Side-chain substitutions in a nanobody against a Clonostachys chromo domain-containing protein

The nanobody covers a surface of the Clonostachys chromo domain-containing protein that is assembled from helices, strands and loops. The loops supply aromatic and aliphatic side chains, while the helices and strands mix nonpolar residues with polar and charged ones.

Target sequence: MTHFTGESSDGTAARRKAPDWPKICDYRWAADDSLELQVLWPILDKHTWVGETVLHRRFKELLLDFWRDVGGRPENPFDPEVYQVYAVRDHARDKLSRRKMLQIEWTGYETLTWEDHRTMRRDVPELVDEYFQQLDEASSSSSSSSAASASAAKWPILK

Starting nanobody: EVQLLESGGGEVQPGGSLRLSCAASGFIENVFLESWYRQAPGKQREWVSTILIGDETQYAESVKGRFTISRDNAKNTLYLQMSSLRAEDTAVYYCAKYAAYNIGGRPDVIYYWGQGTLVTVKP

The two are predicted to dock like this:
């Protein structure tokens, strides 16, 4: 399949070659310290600006490949130590300190890190609450006690 | 294999409205672009509307202001709300979903197509 002309239109998957693959062409910092990336959509022959978080959610491989190709995700020019939390992925107690830790996925990064639970609850309480609420729903518990669910959750020893 | 199924077509008077739906039979990874196309009798298939992963929408000039594309990610369903319908809108309407794959380190695009739903705007 080299061109979209309707050749496989009758409910079967049709394949196009790599020239239709969207391409990230540029990036910019928005006023709220978020990144936006300029995406070329060959199918439409158009460029659009797409938020980094949206790309991380919907097309993560494209985003991570672009950052790799340009030598890494740029640091925030106003505060190089600021990173955007995308999601909480796991929870555990540190083996040595016994502190409650959360595994964090960062927008624009492939590597997850373990961060202090209290720090993340201070900085991104909605994401922490969302994680424990989803965990509680998987155990058939009511969502009406999501803050209590975090307190009642089992915290396995990391490693 | 995942299939797309359109519904909501039918006969309507000029100036009328219809809402088309496109449901997928299963999960499709890495869908980055979803579109509606149409094909009138004796004509080539033409693009109608697209919604991108950032929810930005694009419309063919002939339908701008009259049609609205939307999606419900929770229901895995794409919609086309059509209003102010005209005789020239009579066509079979198809949905398409564009998915990205990395095959052996080479990026590629796979298209999924529906079977089509007929929209007839009476003269």
């Amino acid at each position: 399949m080299t061109h979209f002309t309707g050749e496989s239109s009758d409910g079967t998957a049709a394949r196009r070659k790599a020239p239709d693959w969207p391409k990230i062409c540029d990036y910019r910092w928005a006023a709220d310290d978020s990144l936006e990336l300029q995406v070329l959509w060959p199918i439409l022959d158009k460029h659009t600006w797409v938020g980094e978080t949206v790309l991380h959610r919907r097309f993560k491989e494209l985003l991570l490949d672009f950052w790799r190709d340009v030598g890494g995700r740029p640091e925030n020019p106003f505060d190089p130590e600021v990173y955007q939390v995308y999601a909480v992925r796991d929870h555990a107690r540190d083996k040595l300190s016994r502190r409650k830790m959360l595994q964090i996925e960062w927008t624009g990064y492939e590597t997850l890190t373990w961060e202090d639970h209290r720090t993340m609850r201070r900085d991104v309480p909605e994401l922490v609450d969302e994680y424990f609420q989803q965990l509680d729903e998987a155990s058939s518990s009511s969502s009406s006690s999501s803050a209590a669910s975090a307190s009642a959750a089992k915290w396995p020893i990391l490693k | 294999e995942v299939q797309l199924l359109e519904s909501g077509g039918g006969e309507v008077q000029p100036g009328g409205s219809l809402r088309l739906s496109c449901a997928a039979s299963g999960f499709i990874e890495n869908v980055f672009l979803e579109s509606w196309y149409r094909q009138a009798p004796g004509k080539q298939r033409e693009w109608v509307s697209t919604i991108l992963i950032g929810d930005e929408t694009q419309y063919a000039e002939s339908v701008k202001g009259r049609f609205t594309i939307s999606r419900d990610n929770a229901k895995n369903t794409l919609y086309l709300q059509m209003s102010s319908l005209r005789a020239e809108d009579t066509a079979v309407y198809y949905c398409a979903k564009y998915a990205a794959y990395n095959i052996g380190g080479r990026p590629d695009v796979i298209y999924y197509w529906g079977q089509g739903t007929l929209v007839t705007v009476k003269p």

All structures and outcomes here are computed rather than measured, so each statement about binding is a prediction drawn from a modeled interface. Each round makes one substitution in the binder and compares the variant with the running best, initially the starting nanobody.

1. V109->D changes a CDR3 valine that rests against target D20 and W21 and shares a backbone hydrogen bond with target R16. Under this substitution, predicted affinity goes down, and valine stays. The variant has no reliable modeled placement, but a carboxylate would probably be repelled by target D20 and make a poor partner for the tryptophan ring.

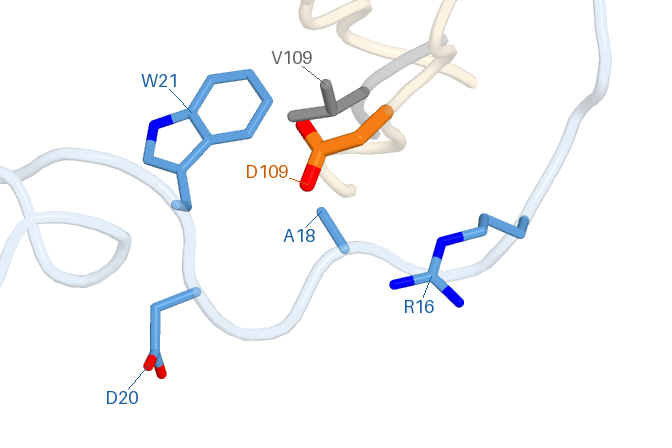
V109->D is shown with the old side chain in gray, the new one in orange, and target R16, A18, D20 and W21 in blue. Only one of the repeated predictions is pictured each time, with dashes for its possible hydrogen bonds; the description keeps to bonds found in a majority of the models.

2. V109->W puts a large aromatic ring in place of the same valine, beside target D20 and W21. Owing to this change, the complex is predicted to weaken, and the running best stands. The new contacts are uncertain, though the result suggests that nonpolar character is not enough and that tryptophan is too large for the site.

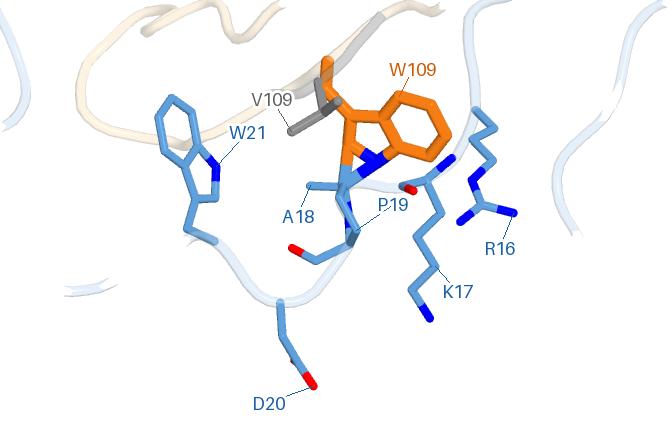
V109->W appears beside the target stretch from R16 to W21.

3. V109->H exchanges that valine, with its contacts to target R16, D20 and W21, for a smaller, polar ring. Carrying histidine, the binder is expected to attach less firmly, so valine is retained. Again no dependable pose emerges. Taken with aspartate and tryptophan, histidine suggests that this position prefers a compact, nonpolar side chain.

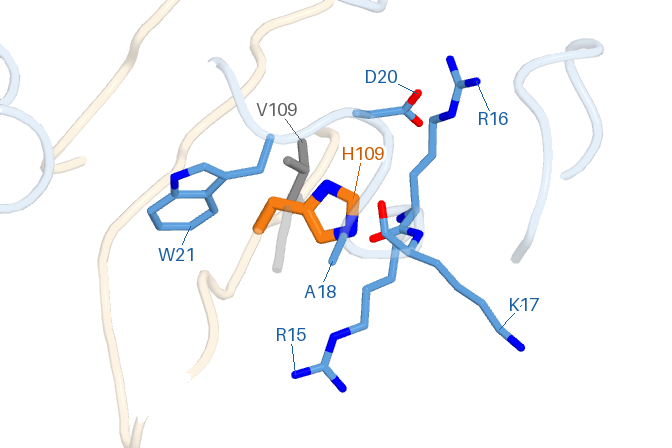
V109->H is overlaid on the earlier design's pose, near target R15, R16, D20 and W21.

4. I53->Y alters a CDR2 isoleucine that lies against target W41, R58 and F59. With tyrosine, the modeled association seems to deteriorate, and the substitution is dropped. The variant cannot be placed with confidence, but a long, rigid phenol may fit poorly where the target's aromatic rings meet its helix.

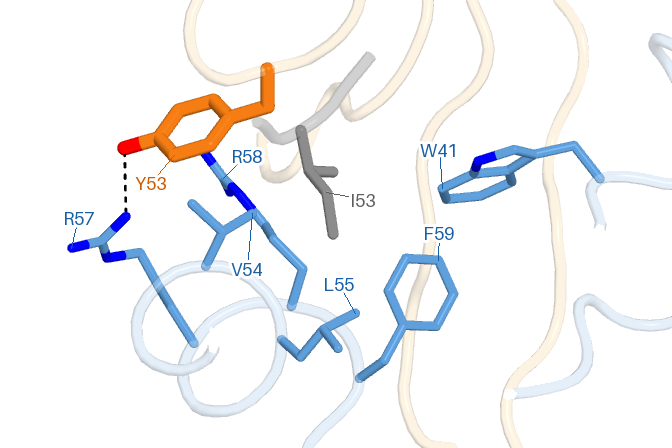
I53->Y is drawn among target W41, V54, L55, R58 and F59.

5. D108->I replaces a CDR3 aspartate that touches target R15 and forms a salt bridge with it. Under this substitution, predicted affinity goes up, and the variant becomes the running best. Isoleucine only grazes target R15, R16 and W21, so new packing hardly explains the gain. The salt bridge may have been worth less than the cost of stripping water from the aspartate.

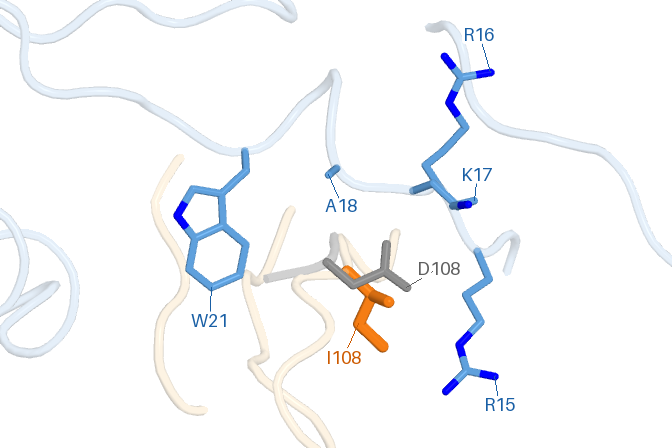
D108->I is shown with target R15, R16, A18 and W21.

6. Q58->L changes a CDR2 glutamine that leans on target K46. Owing to the leucine, the modeled complex strengthens, and the substitution is carried forward. The new side chain makes only light contact with target L44 and K46, while binder L52 loses its contact with target L44. A hydrocarbon may suit the neighboring leucine and lysine stem better than an amide does, although the contacts offer limited support.

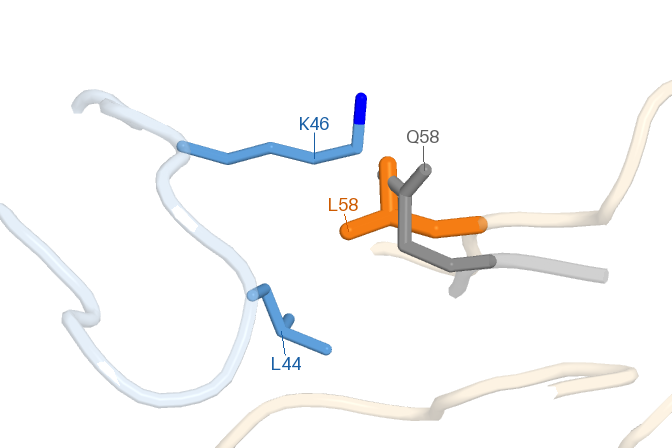
Q58->L appears next to target L44 and K46.

7. I53->L moves the branch point of the isoleucine, which now touches target W41, V50, V54 and R58. Carrying leucine, the binder is predicted to attach less firmly, and isoleucine stays. Leucine keeps target W41 and R58 and reaches F59, but gives up V50 and V54; binder P107 also parts from target A18. Since the two side chains are isomers, shape is the likely cause.

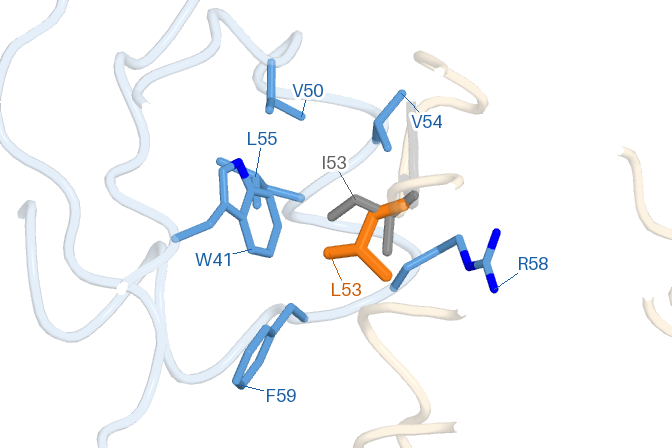
I53->L is drawn with target W41, V50, V54, R58 and F59.

8. N102->E replaces a CDR3 asparagine that touches and hydrogen-bonds to target E61. With glutamate, the computed association seems to improve, giving a new running best. The side chain now lies on target W21. Elsewhere, binder I53 trades target V50 for F59, binder I110 meets target F4, and binder F32 leaves target P22. Binder R71 also no longer sits near the like charge of target R58. The gain may come from the tryptophan contact, these wider adjustments, or both.

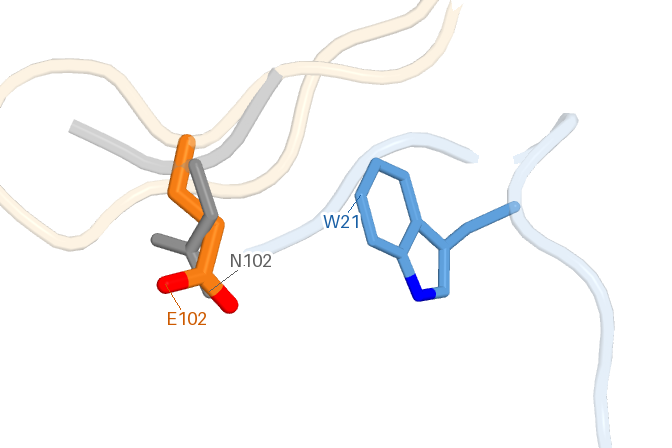
N102->E is shown beside target W21, with the old binder overlaid on the new pose.

9. I108->L changes the CDR3 isoleucine from round 5, which at this stage just brushes target W21. Under this substitution, predicted affinity holds steady, and the running best keeps isoleucine. Leucine skims target R16 and W21, and binder I110 loses touch with target F4. Neither isomer is closely packed, which probably makes their branching unimportant.

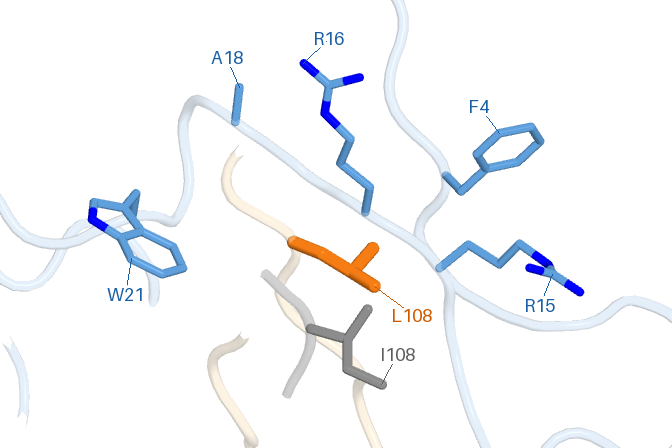
I108->L appears with target F4, R15, R16, A18 and W21.

10. E56->I replaces a CDR2 glutamate that rests on target T48. Owing to the isoleucine, the complex is predicted to strengthen, and this variant becomes the running best. The new residue keeps target T48 and adds V50 on the same strand, although binder L52 loses target T48 and binder I110 loses target F4. A branched hydrocarbon plausibly matches the methyl groups of threonine and valine better than a carboxylate does.

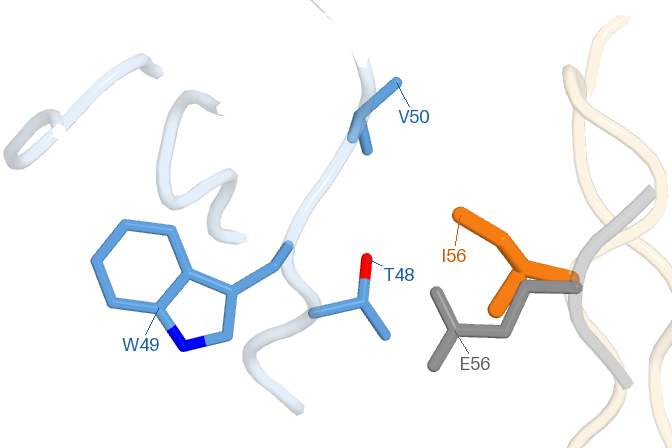
E56->I is drawn against target T48, W49 and V50, with the old binder overlaid on the new pose.

11. I53->W puts an indole where the CDR2 isoleucine contacts target W41, V54, R58 and F59. Carrying tryptophan, the binder is expected to attach far less firmly, and the substitution is set aside. No trustworthy pose is available. Crowding is a reasonable inference, and the tyrosine and leucine results also suggest a site sensitive to size and shape.

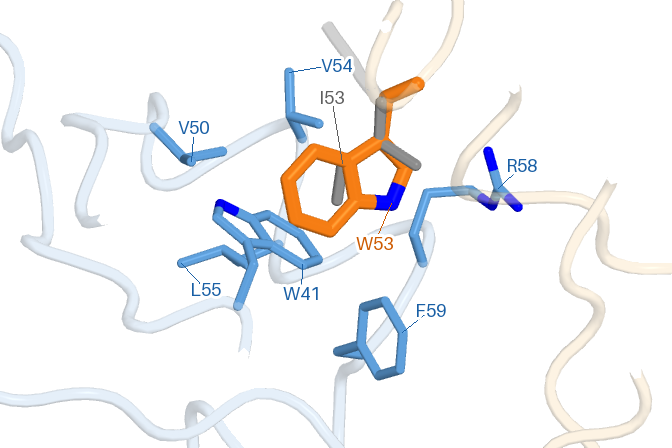
I53->W is overlaid on the earlier design's pose, among target W41, V54, R58 and F59.

12. V31->L lengthens a CDR1 residue whose backbone hydrogen-bonds to target R58. With leucine, the modeled association seems to hold, and valine remains. The same hydrogen bond persists, presumably because a main-chain contact depends little on which of these side chains is present.

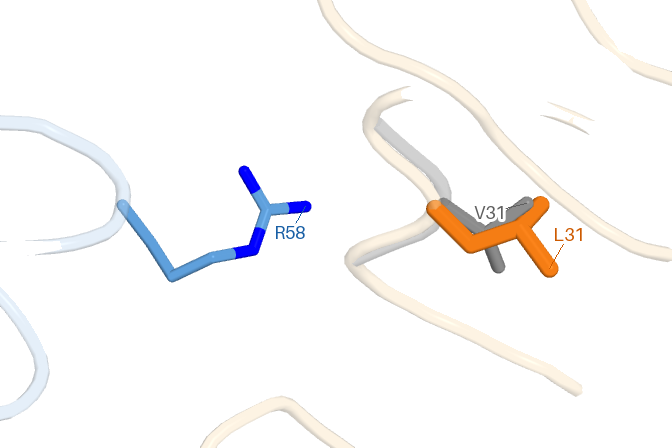
V31->L is shown near target R58, with the old binder overlaid on the new pose.

13. Y111->N replaces a CDR3 tyrosine that contacts target F4, A14, R16 and D20 in the starting design but only grazes A14 in the running best. Under this substitution, computed affinity is about unchanged, and tyrosine is kept. Asparagine finds no lasting partner, and the binder shifts: its E102 forms a salt bridge with target R15, and its P107 meets target A14 and R15. The tyrosine may contribute little by now, or the new contacts may offset its loss.

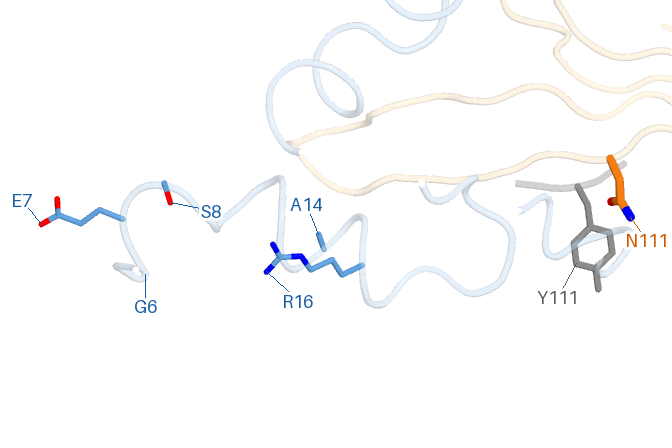
Y111->N appears with target G6, E7, S8, A14 and R16.

14. Y98->W enlarges a CDR3 aromatic residue that sits against target I43. The modeled complex stays about as stable as before, and the running best is unchanged. Tryptophan touches the same target isoleucine, which suggests that either ring covers it and that the extra area adds little.

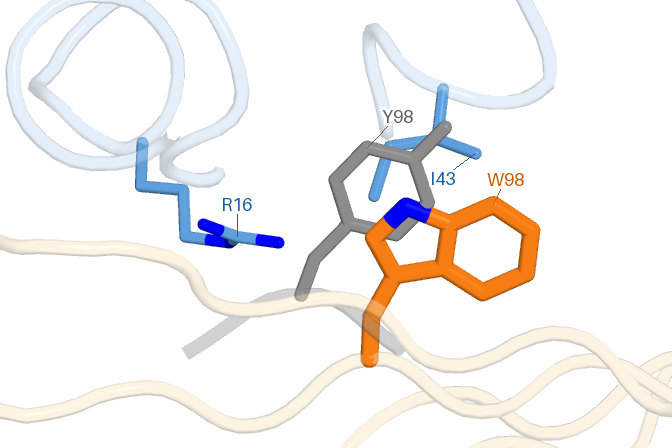
Y98->W is drawn with target R16 and I43.

15. E102->L removes the charge from the CDR3 residue lying on target W21. Carrying leucine, the binder is predicted to attach with roughly equal firmness, so glutamate stays. Leucine contacts target W21 and E61. The benefit in round 8 therefore probably does not require a negative charge, and may reflect the tryptophan contact that both side chains make.

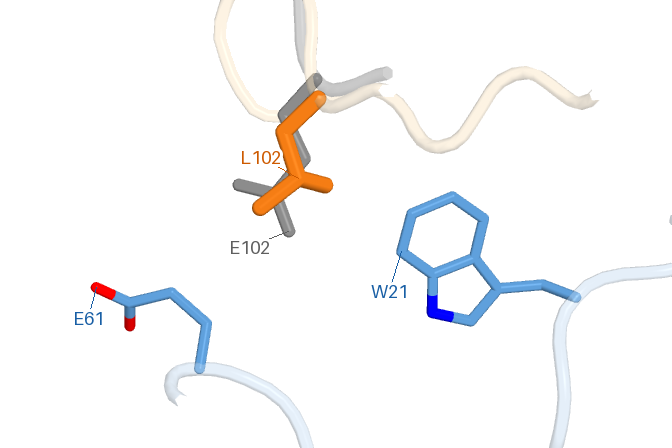
E102->L is shown with target W21 and E61.

16. T50->Y replaces a small CDR2 threonine that touches target L44. With tyrosine, the predicted association seems to deteriorate sharply, and threonine is retained. The ring still meets target L44, which gains contact with binder L52 but loses it with binder framework residue W47. The added bulk may disturb how this target loop seats against the nanobody.

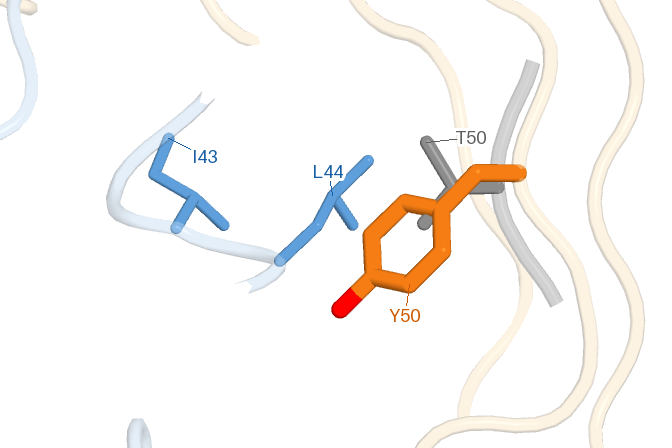
T50->Y appears beside target I43 and L44.

17. T50->I keeps the branching of the threonine beside target L44 but removes its hydroxyl and adds volume. Under this substitution, predicted affinity falls steeply, and the running best stands. Isoleucine still touches target L44, as binder L52 now does, but the pose shifts and binder L33 loses target I43 and L44. Together with tyrosine, this suggests that the site needs threonine's small size, its particular hydroxyl placement, or both.

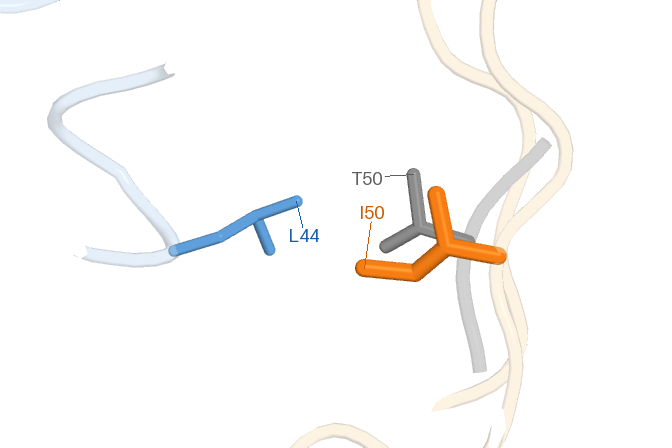
T50->I is drawn next to target L44.

The best design overall is the variant from round 10, which combines E56->I, Q58->L, N102->E and D108->I. It is predicted to bind far better than the starting nanobody, and its interface is modeled with confidence.

Final nanobody: EVQLLESGGGEVQPGGSLRLSCAASGFIENVFLESWYRQAPGKQREWVSTILIGDITLYAESVKGRFTISRDNAKNTLYLQMSSLRAEDTAVYYCAKYAAYEIGGRPIVIYYWGQGTLVTVKP

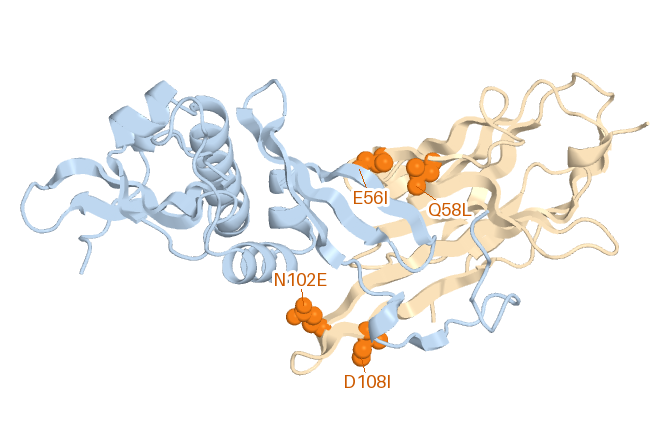
The final complex is shown with the target in pale blue, the binder in pale orange, and the side chains that differ from the start as orange spheres.

The predictions favor a binder that covers this target's nonpolar patches with closely fitted side chains. Target W21 is met by binder A100, E102, P107 and V109, while target W41 and F59 are met by binder F32 and I53. The target loop bearing I43 and L44 rests on binder L33, W47, T50 and Y98, and target F4 on binder framework residues R45 and W113. Among the residues compared, the binder fares best with a small threonine at 50, a branched isoleucine at 53 and a compact valine at 109.

Around that core, the predictions favor aliphatic residues over the original polar or acidic ones at binder positions 56, 58 and 108, even at the cost of a salt bridge. They also favor a side chain at 102 that reaches target W21, whether charged or not. Binder positions 31, 98 and 111 accept the alternatives tried without benefit. The binder changes to avoid, on these predictions, are added bulk at 50, aromatic rings or altered branching at 53, and an acidic or aromatic side chain at 109.